# Nanobody variants against a Sulfurovum DUF4911 protein

The starting design is a nanobody (VHH) that sits against helices and an adjoining loop of a DUF4911 domain-containing protein from Sulfurovum.

Starting design: QVQLQESGGGLVQAGGSLRLSCAASGYTIDIIARGWYRQAPGKEREFVAAIIWFVLINYADSVKGRFTISRDNAKNTVYLQMNSLKPEDTAVYYCAAIALVWDGLATYWGQGTQVTVSS

Target, possibly one domain of the protein: MPLLKEGNTDYLVIEYKGEEYQRFIALMKHLFQTTGIAAYSIYQGRDKERIQVFIQVDRMPLSEAQKRLSMITEKLKSRLPKRWKTLPSTSLPEAYNIVTLPYQKL

In silico complex, binder last:
Amino acid sequence: MPLLKEGNTDYLVIEYKGEEYQRFIALMKHLFQTTGIAAYSIYQGRDKERIQVFIQVDRMPLSEAQKRLSMITEKLKSRLPKRWKTLPSTSLPEAYNIVTLPYQKL
Amino acid sequence: QVQLQESGGGLVQAGGSLRLSCAASGYTIDIIARGWYRQAPGKEREFVAAIIWFVLINYADSVKGRFTISRDNAKNTVYLQMNSLKPEDTAVYYCAAIALVWDGLATYWGQGTQVTVSS
Repeated sequence: MPLLKEGNTDYLVIEYKGEEYQRFIALMKHLFQTTGIAAYSIYQGRDKERIQVFIQVDRMPLSEAQKRLSMITEKLKSRLPKRWKTLPSTSLPEAYNIVTLPYQKL
Repeated sequence: QVQLQESGGGLVQAGGSLRLSCAASGYTIDIIARGWYRQAPGKEREFVAAIIWFVLINYADSVKGRFTISRDNAKNTVYLQMNSLKPEDTAVYYCAAIALVWDGLATYWGQGTQVTVSS
């Protein structure tokens, strides 16, 4: 799934992979529930330890999206230090800002 | 521990405005969200507005377009600007801070400030 349309995104995507995936799911659900965010989705991959979180946001440029994603993951990495990926990313060409198709909605 | 102090409540006529403030002190490094909640007599506490990770802002539908949450990082303070107030907005308003803790999230609450909107 391509994320960028003319250099802008309507989504922030966080991917976590690790044995603490159940704690990651619980933490994200708790945070969204207590802060009233309803425009999100959480998916589990074929690898059960791979979790994707989609947050729908007001349309923004790639550079702003990456800045926000960096701030989010910086706090989370201290608790869950395994593999993190975020999209969109300035380290990828626009056509390569592609999200792996979601497998199982949680 | 995090301590939260609300201020700015009071009595105001319908259509009026108030600005609530919430100063945070103590151990604030692990705070990942700040928010406002309210509780009217005989009702459950309800979500009003939050800033998450300093970058995501969310409002309850009942206050969208009328209320604005903001923060001053240097003062460790969040604000709730409440415009076009209605009698239905009458409640005790609580600020909250949500922190990362060892086993998940913890919510710290202020003591609340009364907002009364008269017709």

Numbering runs sequentially along each chain, without an antibody scheme. The binder's CDR2 loop and nearby framework cover target Thr34 to Ile37, and CDR2 also reaches target Arg68, Met71 and Ile72. CDR1 meets target Leu31 and Lys75, while CDR3 lies by target Arg23, Leu27 and Arg79.

The structures and binding effects, however plausible, are computed and not measured. Each design is built on and compared with the baseline, the best design so far.

## Design 1: A50Q

How does binding shift, if at all, with A50Q? It is predicted to shift sharply downward.

Ala50 in CDR2 rests against target Thr35. With glutamine there, the binder cannot be placed reliably, perhaps because the longer, polar side chain has no room. Alanine stays.

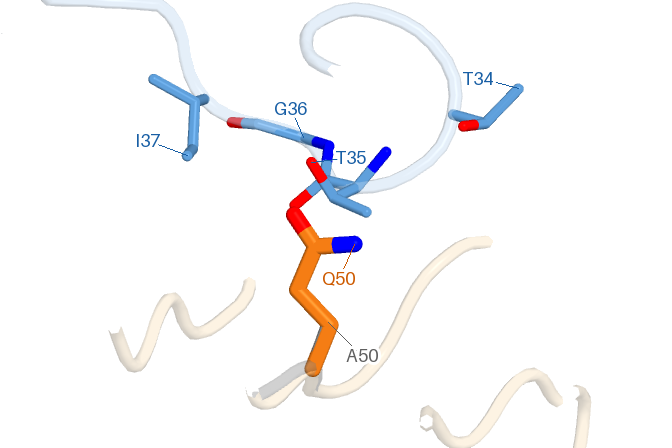
A50Q laid onto the earlier pose, with the old side chain gray, the new one orange and target Thr34 to Ile37 blue. Only one of the repeated predictions is pictured each time, with dashes for its possible hydrogen bonds; the text counts only contacts that most of the models share.

## Design 2: V55G/I57T/V101R

Does V55G/I57T/V101R bind more or less avidly than the baseline? Far less avidly, by prediction.

In CDR2, Val55 touches target Arg68 and Met71 and hydrogen-bonds to that arginine through its backbone, while Ile57 has no steady partner. In CDR3, the Val101 backbone bonds to target Arg79. The variant yields no dependable structure, and no single substitution can be blamed. None is kept.

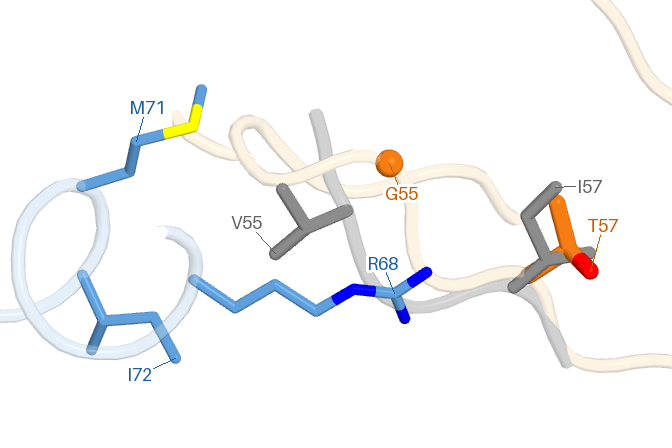
V55G/I57T laid onto the earlier pose, beside target Arg68, Met71 and Ile72.

## Design 3: I98H

After I98H, does the binder attach better? No, it is expected to attach less well.

Ile98 in CDR3 only grazes target Leu31, Thr34 and Thr35, yet histidine leaves the binder's placement uncertain. A polar ring may suit this spot less well than an aliphatic side chain. Isoleucine stays.

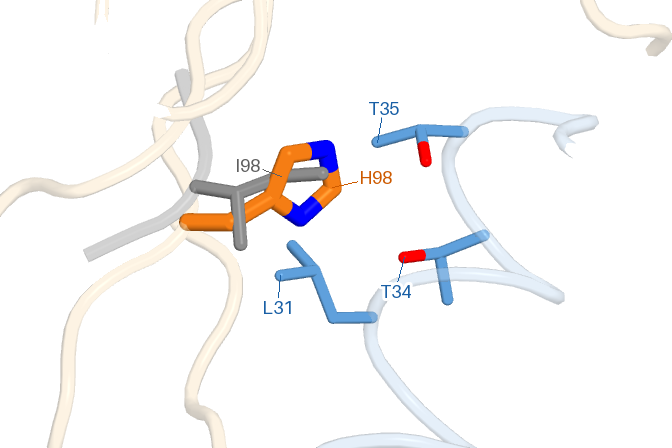
I98H with target Leu31, Thr34 and Thr35.

## Design 4: W102G

Does the W102G variant hold the target more tightly? Seemingly yes; its modelled grip tightens.

Trp102 in CDR3 hydrogen-bonds to target Arg23 through its backbone, and glycine does the same, so the bulky ring may be only a burden. Elsewhere, binder Trp53 gains contact with target Phe32 and Ile55, and binder Ile98 with target Thr34, while binder Ile29 loses its backbone bond to target Lys75. W102G enters the baseline.

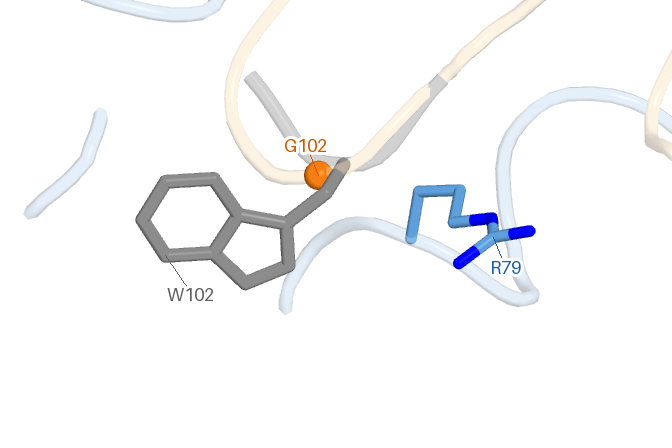
W102G with target Arg79.

## Design 5: G102E

Does G102E make the association less stable? No, predicted stability is about the same.

Glutamate also keeps the backbone bond to target Arg23. Binder Val101 gains a bond to that arginine as binder Asp103 lets go of it, and binder Phe54 picks up target Met71. The tie suggests that the earlier gain owes more to removing tryptophan than to glycine's flexibility. Glycine stays.

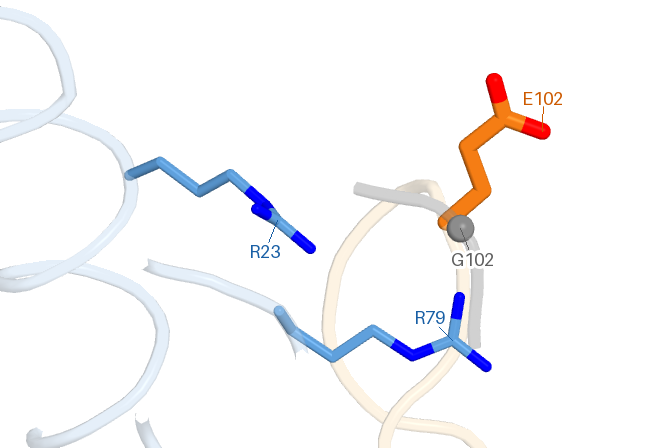
G102E with target Arg23 and Arg79.

## Design 6: W53F

Which way, if any, does binding shift with W53F? Computed binding shifts upward.

Trp53 in CDR2 lies against target Met28, Leu31, Phe32, Ile55, Ile72 and Lys75. Phenylalanine keeps only target Leu31, Ile72 and Lys75, and adds Leu76. The smaller ring may settle more comfortably into this largely hydrophobic patch, given its present neighbours. W53F is carried forward.

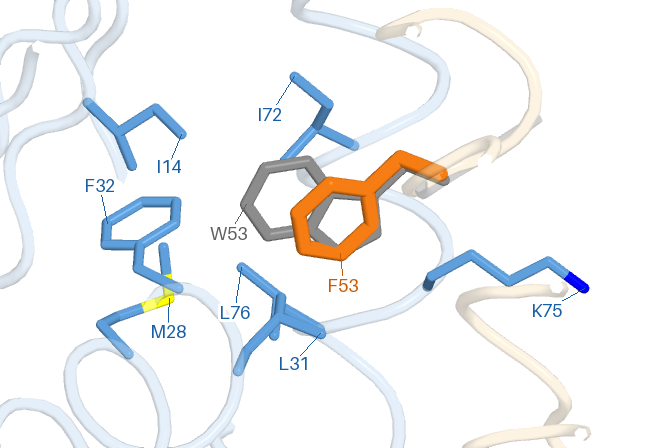
W53F with target Met28, Leu31, Phe32, Ile72, Lys75 and Leu76.

## Design 7: I29D/I52L/V55G

Does I29D/I52L/V55G bind less or more avidly than the baseline? More avidly, the prediction says.

In CDR1, Asp29 makes a backbone bond to target Lys75 that the baseline lacks. In CDR2, Leu52 keeps isoleucine's contacts with target Leu31, Thr35 and Ile37, while Gly55 gives up nearly all of valine's. The binder's rings rearrange: Phe53 trades target Leu31 and Leu76 for Met71, and Phe54 trades target Lys75 for Leu12 and Met71. The credit cannot be divided, and all three substitutions join the baseline.

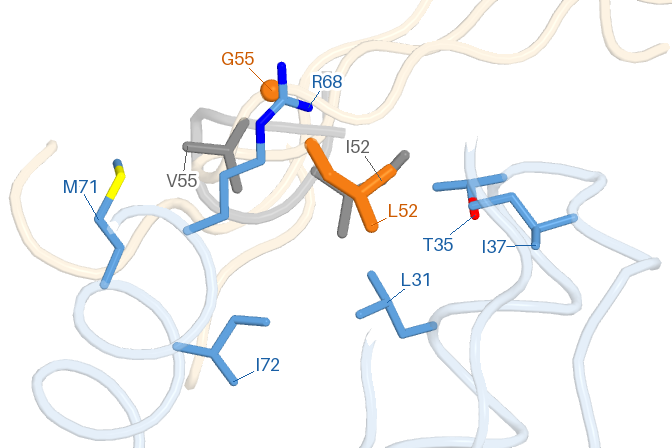
I52L/V55G with target Leu31, Thr35, Ile37, Arg68, Met71 and Ile72.

## Design 8: D30Y

Does the binder attach better after D30Y? No, it is predicted to attach much less well.

Asp30 in CDR1 forms a salt bridge with target Arg79. Tyrosine still leans on the arginine but is neutral, so the lost charge pairing is the likely cost. Aspartate stays.

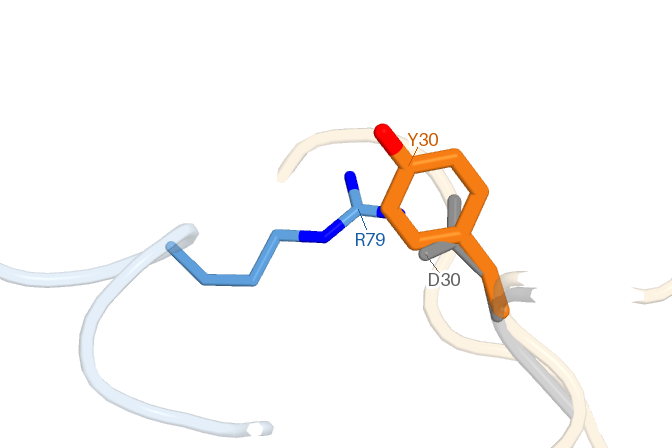
D30Y with target Arg79.

## Design 9: L105Y

Does L105Y give a tighter hold? Seemingly not; the computed grip loosens greatly.

Leu105 in CDR3 nestles against target Leu27, His30 and Leu31. Tyrosine keeps the first two and loses the last. Its long, flat side chain probably fits this helical surface poorly, and leucine is retained.

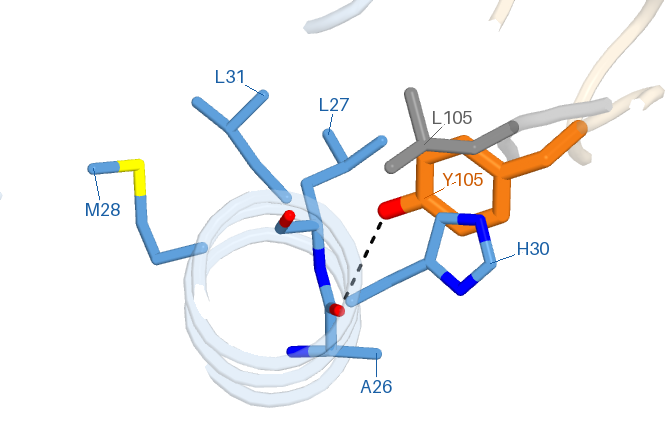
L105Y with target Leu27, His30 and Leu31.

## Design 10: D30L

Does D30L make the association less stable? Yes, the modelled association is far less stable.

Leucine resembles aspartate in shape but cannot form the salt bridge with target Arg79, and no trustworthy placement emerges. Together with D30Y, this points to a need for negative charge. The baseline stands.

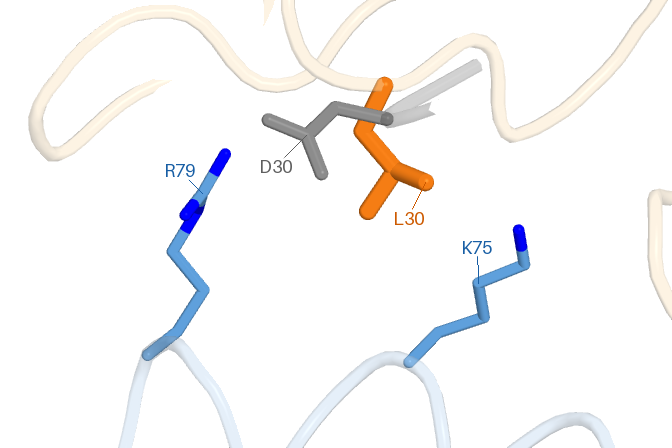
D30L with target Lys75 and Arg79.

## Design 11: F53W

How does binding shift, if at all, with F53W? The predicted shift is upward.

Tryptophan keeps phenylalanine's contacts with target Met71, Ile72 and Lys75 and adds a hydrogen bond to the Met71 backbone, which phenylalanine's ring cannot donate. The preference is the reverse of that in design 6, possibly because the substitutions of design 7 change how the ring sits. Tryptophan returns to the baseline.

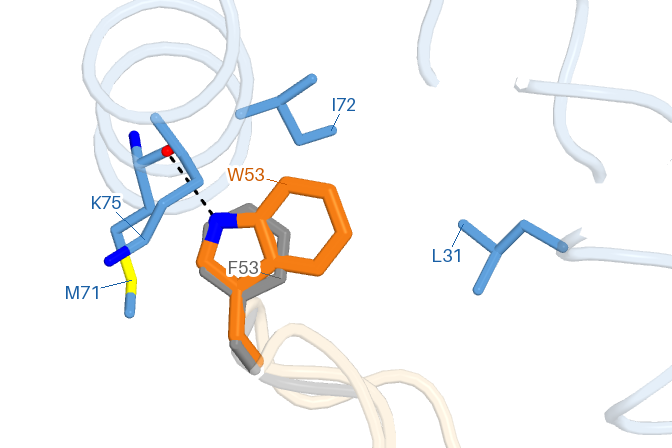
F53W with target Leu31, Met71, Ile72 and Lys75.

## Design 12: W53F/V101R/D103S

Is W53F/V101R/D103S a more or less avid binder? It is expected to be less avid.

Binder Phe53 lacks the bond to target Met71. In CDR3, Ser103 replaces aspartate's salt bridge to target Arg23 with a hydrogen bond, and Arg101, like valine, only brushes target Arg79. Binder Leu100 also loses its backbone bond to target Arg79. Design 11 implicates W53F, but the other effects are not isolated. None is kept.

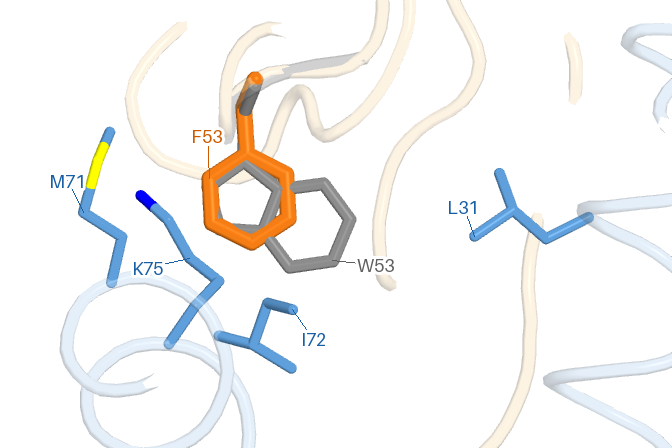
W53F with target Leu31, Met71, Ile72 and Lys75.

## Design 13: N58L

With N58L, does the binder attach better than before? No, computed attachment is far poorer.

Asn58 in CDR2 hydrogen-bonds to the backbone of target Thr35 and Gly36 and touches Ile37. Leucine's side chain cannot make those bonds, which may explain why the variant finds no convincing position. Asparagine stays.

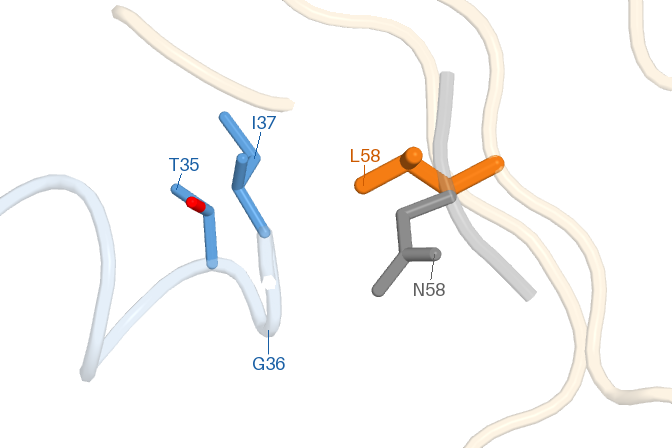
N58L with target Thr35, Gly36 and Ile37.

## Design 14: D29S/W53F/D103S

Does D29S/W53F/D103S hold on more tightly? Seemingly not; its predicted grip loosens.

Binder Ser29 preserves the backbone bond to target Lys75. As in design 12, the bond to target Met71 and the salt bridge to target Arg23 disappear. Binder Leu100 again loses its bond to target Arg79, though it gains contact with target Leu76. These shared losses plausibly explain both results, and the baseline is unchanged.

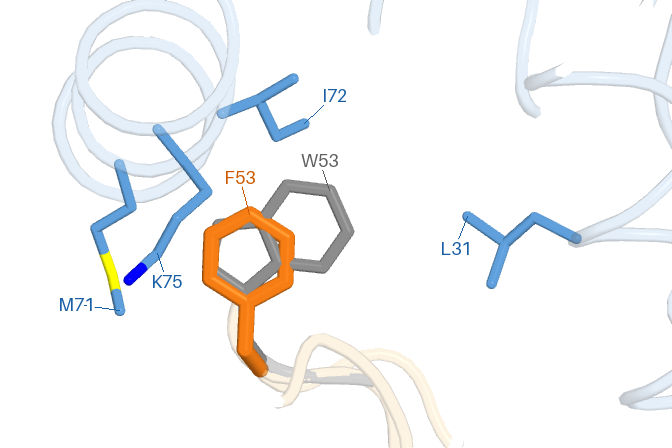
W53F beside target Leu31, Met71, Ile72 and Lys75.

## Design 15: D29S/N58Y/G104D

Does D29S/N58Y/G104D make the association less stable? Yes, far less stable by prediction.

The variant's contacts are too uncertain to read. Binder Tyr58 lacks the amide that bonds to target Thr35 and Gly36, making it a suspect after N58L. Still, D29S or the new charge at CDR3 position 104, where glycine has no steady contact, could contribute. All three are dropped.

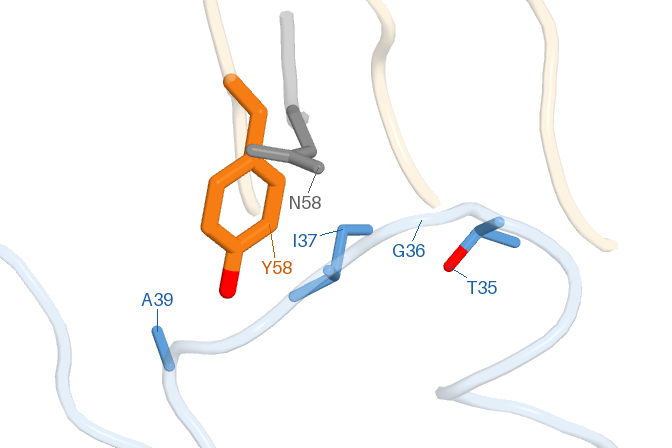
N58Y with target Thr35, Gly36, Ile37 and Ala39.

## Design 16: L56A

Does binding shift with L56A, and which way? Modelled binding shifts steeply downward.

Leu56 in CDR2 rests on target Ile37, whereas alanine merely skims target Arg68. Binder Trp53 gains contact with target Leu31, but this apparently cannot replace the lost hydrophobic packing. Leucine stays.

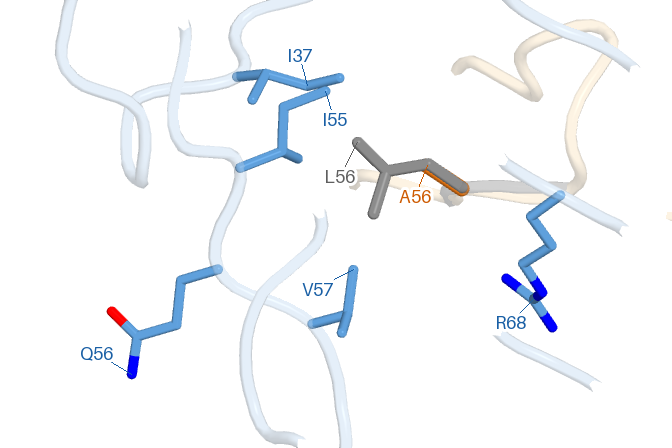
L56A with target Ile37, Ile55, Gln56, Val57 and Arg68.

## What this target wants from a binder

The best overall is design 11, which differs from the start by I29D/I52L/V55G/W102G. It is predicted to bind far better, and its interface is modelled with confidence.

Final design: QVQLQESGGGLVQAGGSLRLSCAASGYTDDIIARGWYRQAPGKEREFVAAILWFGLINYADSVKGRFTISRDNAKNTVYLQMNSLKPEDTAVYYCAAIALVGDGLATYWGQGTQVTVSS

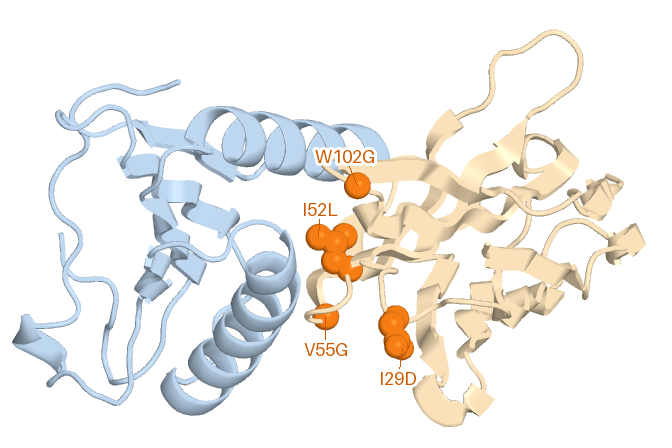
The final complex, with the target pale blue, the binder pale orange and side chains that differ from the start as orange spheres.

Around target Thr35 to Ile37, the predictions favor a small side chain at binder position 50, a sizeable hydrophobic one at 56, and asparagine at 58 to bond with the target backbone. Framework Tyr37 and Phe47 also contact this region but are untested.

On the helices, they favor aliphatic binder residues Ile98 and Leu105 and an aromatic ring at position 53. In the final setting that ring is tryptophan, bonded to target Met71. They also favor acidic partners for the target's arginines: binder Asp30 for Arg79 and, less certainly, binder Asp103 for Arg23. Binder position 102 makes contact through its backbone and accepts glycine or glutamate.

The predictions argue against glutamine at binder position 50, rings at 98, 102 or 105, trimming Leu56, and removing the charge of Asp30 or the amide of Asn58. As position 53 shows, a preference is worth retesting once its neighbours change.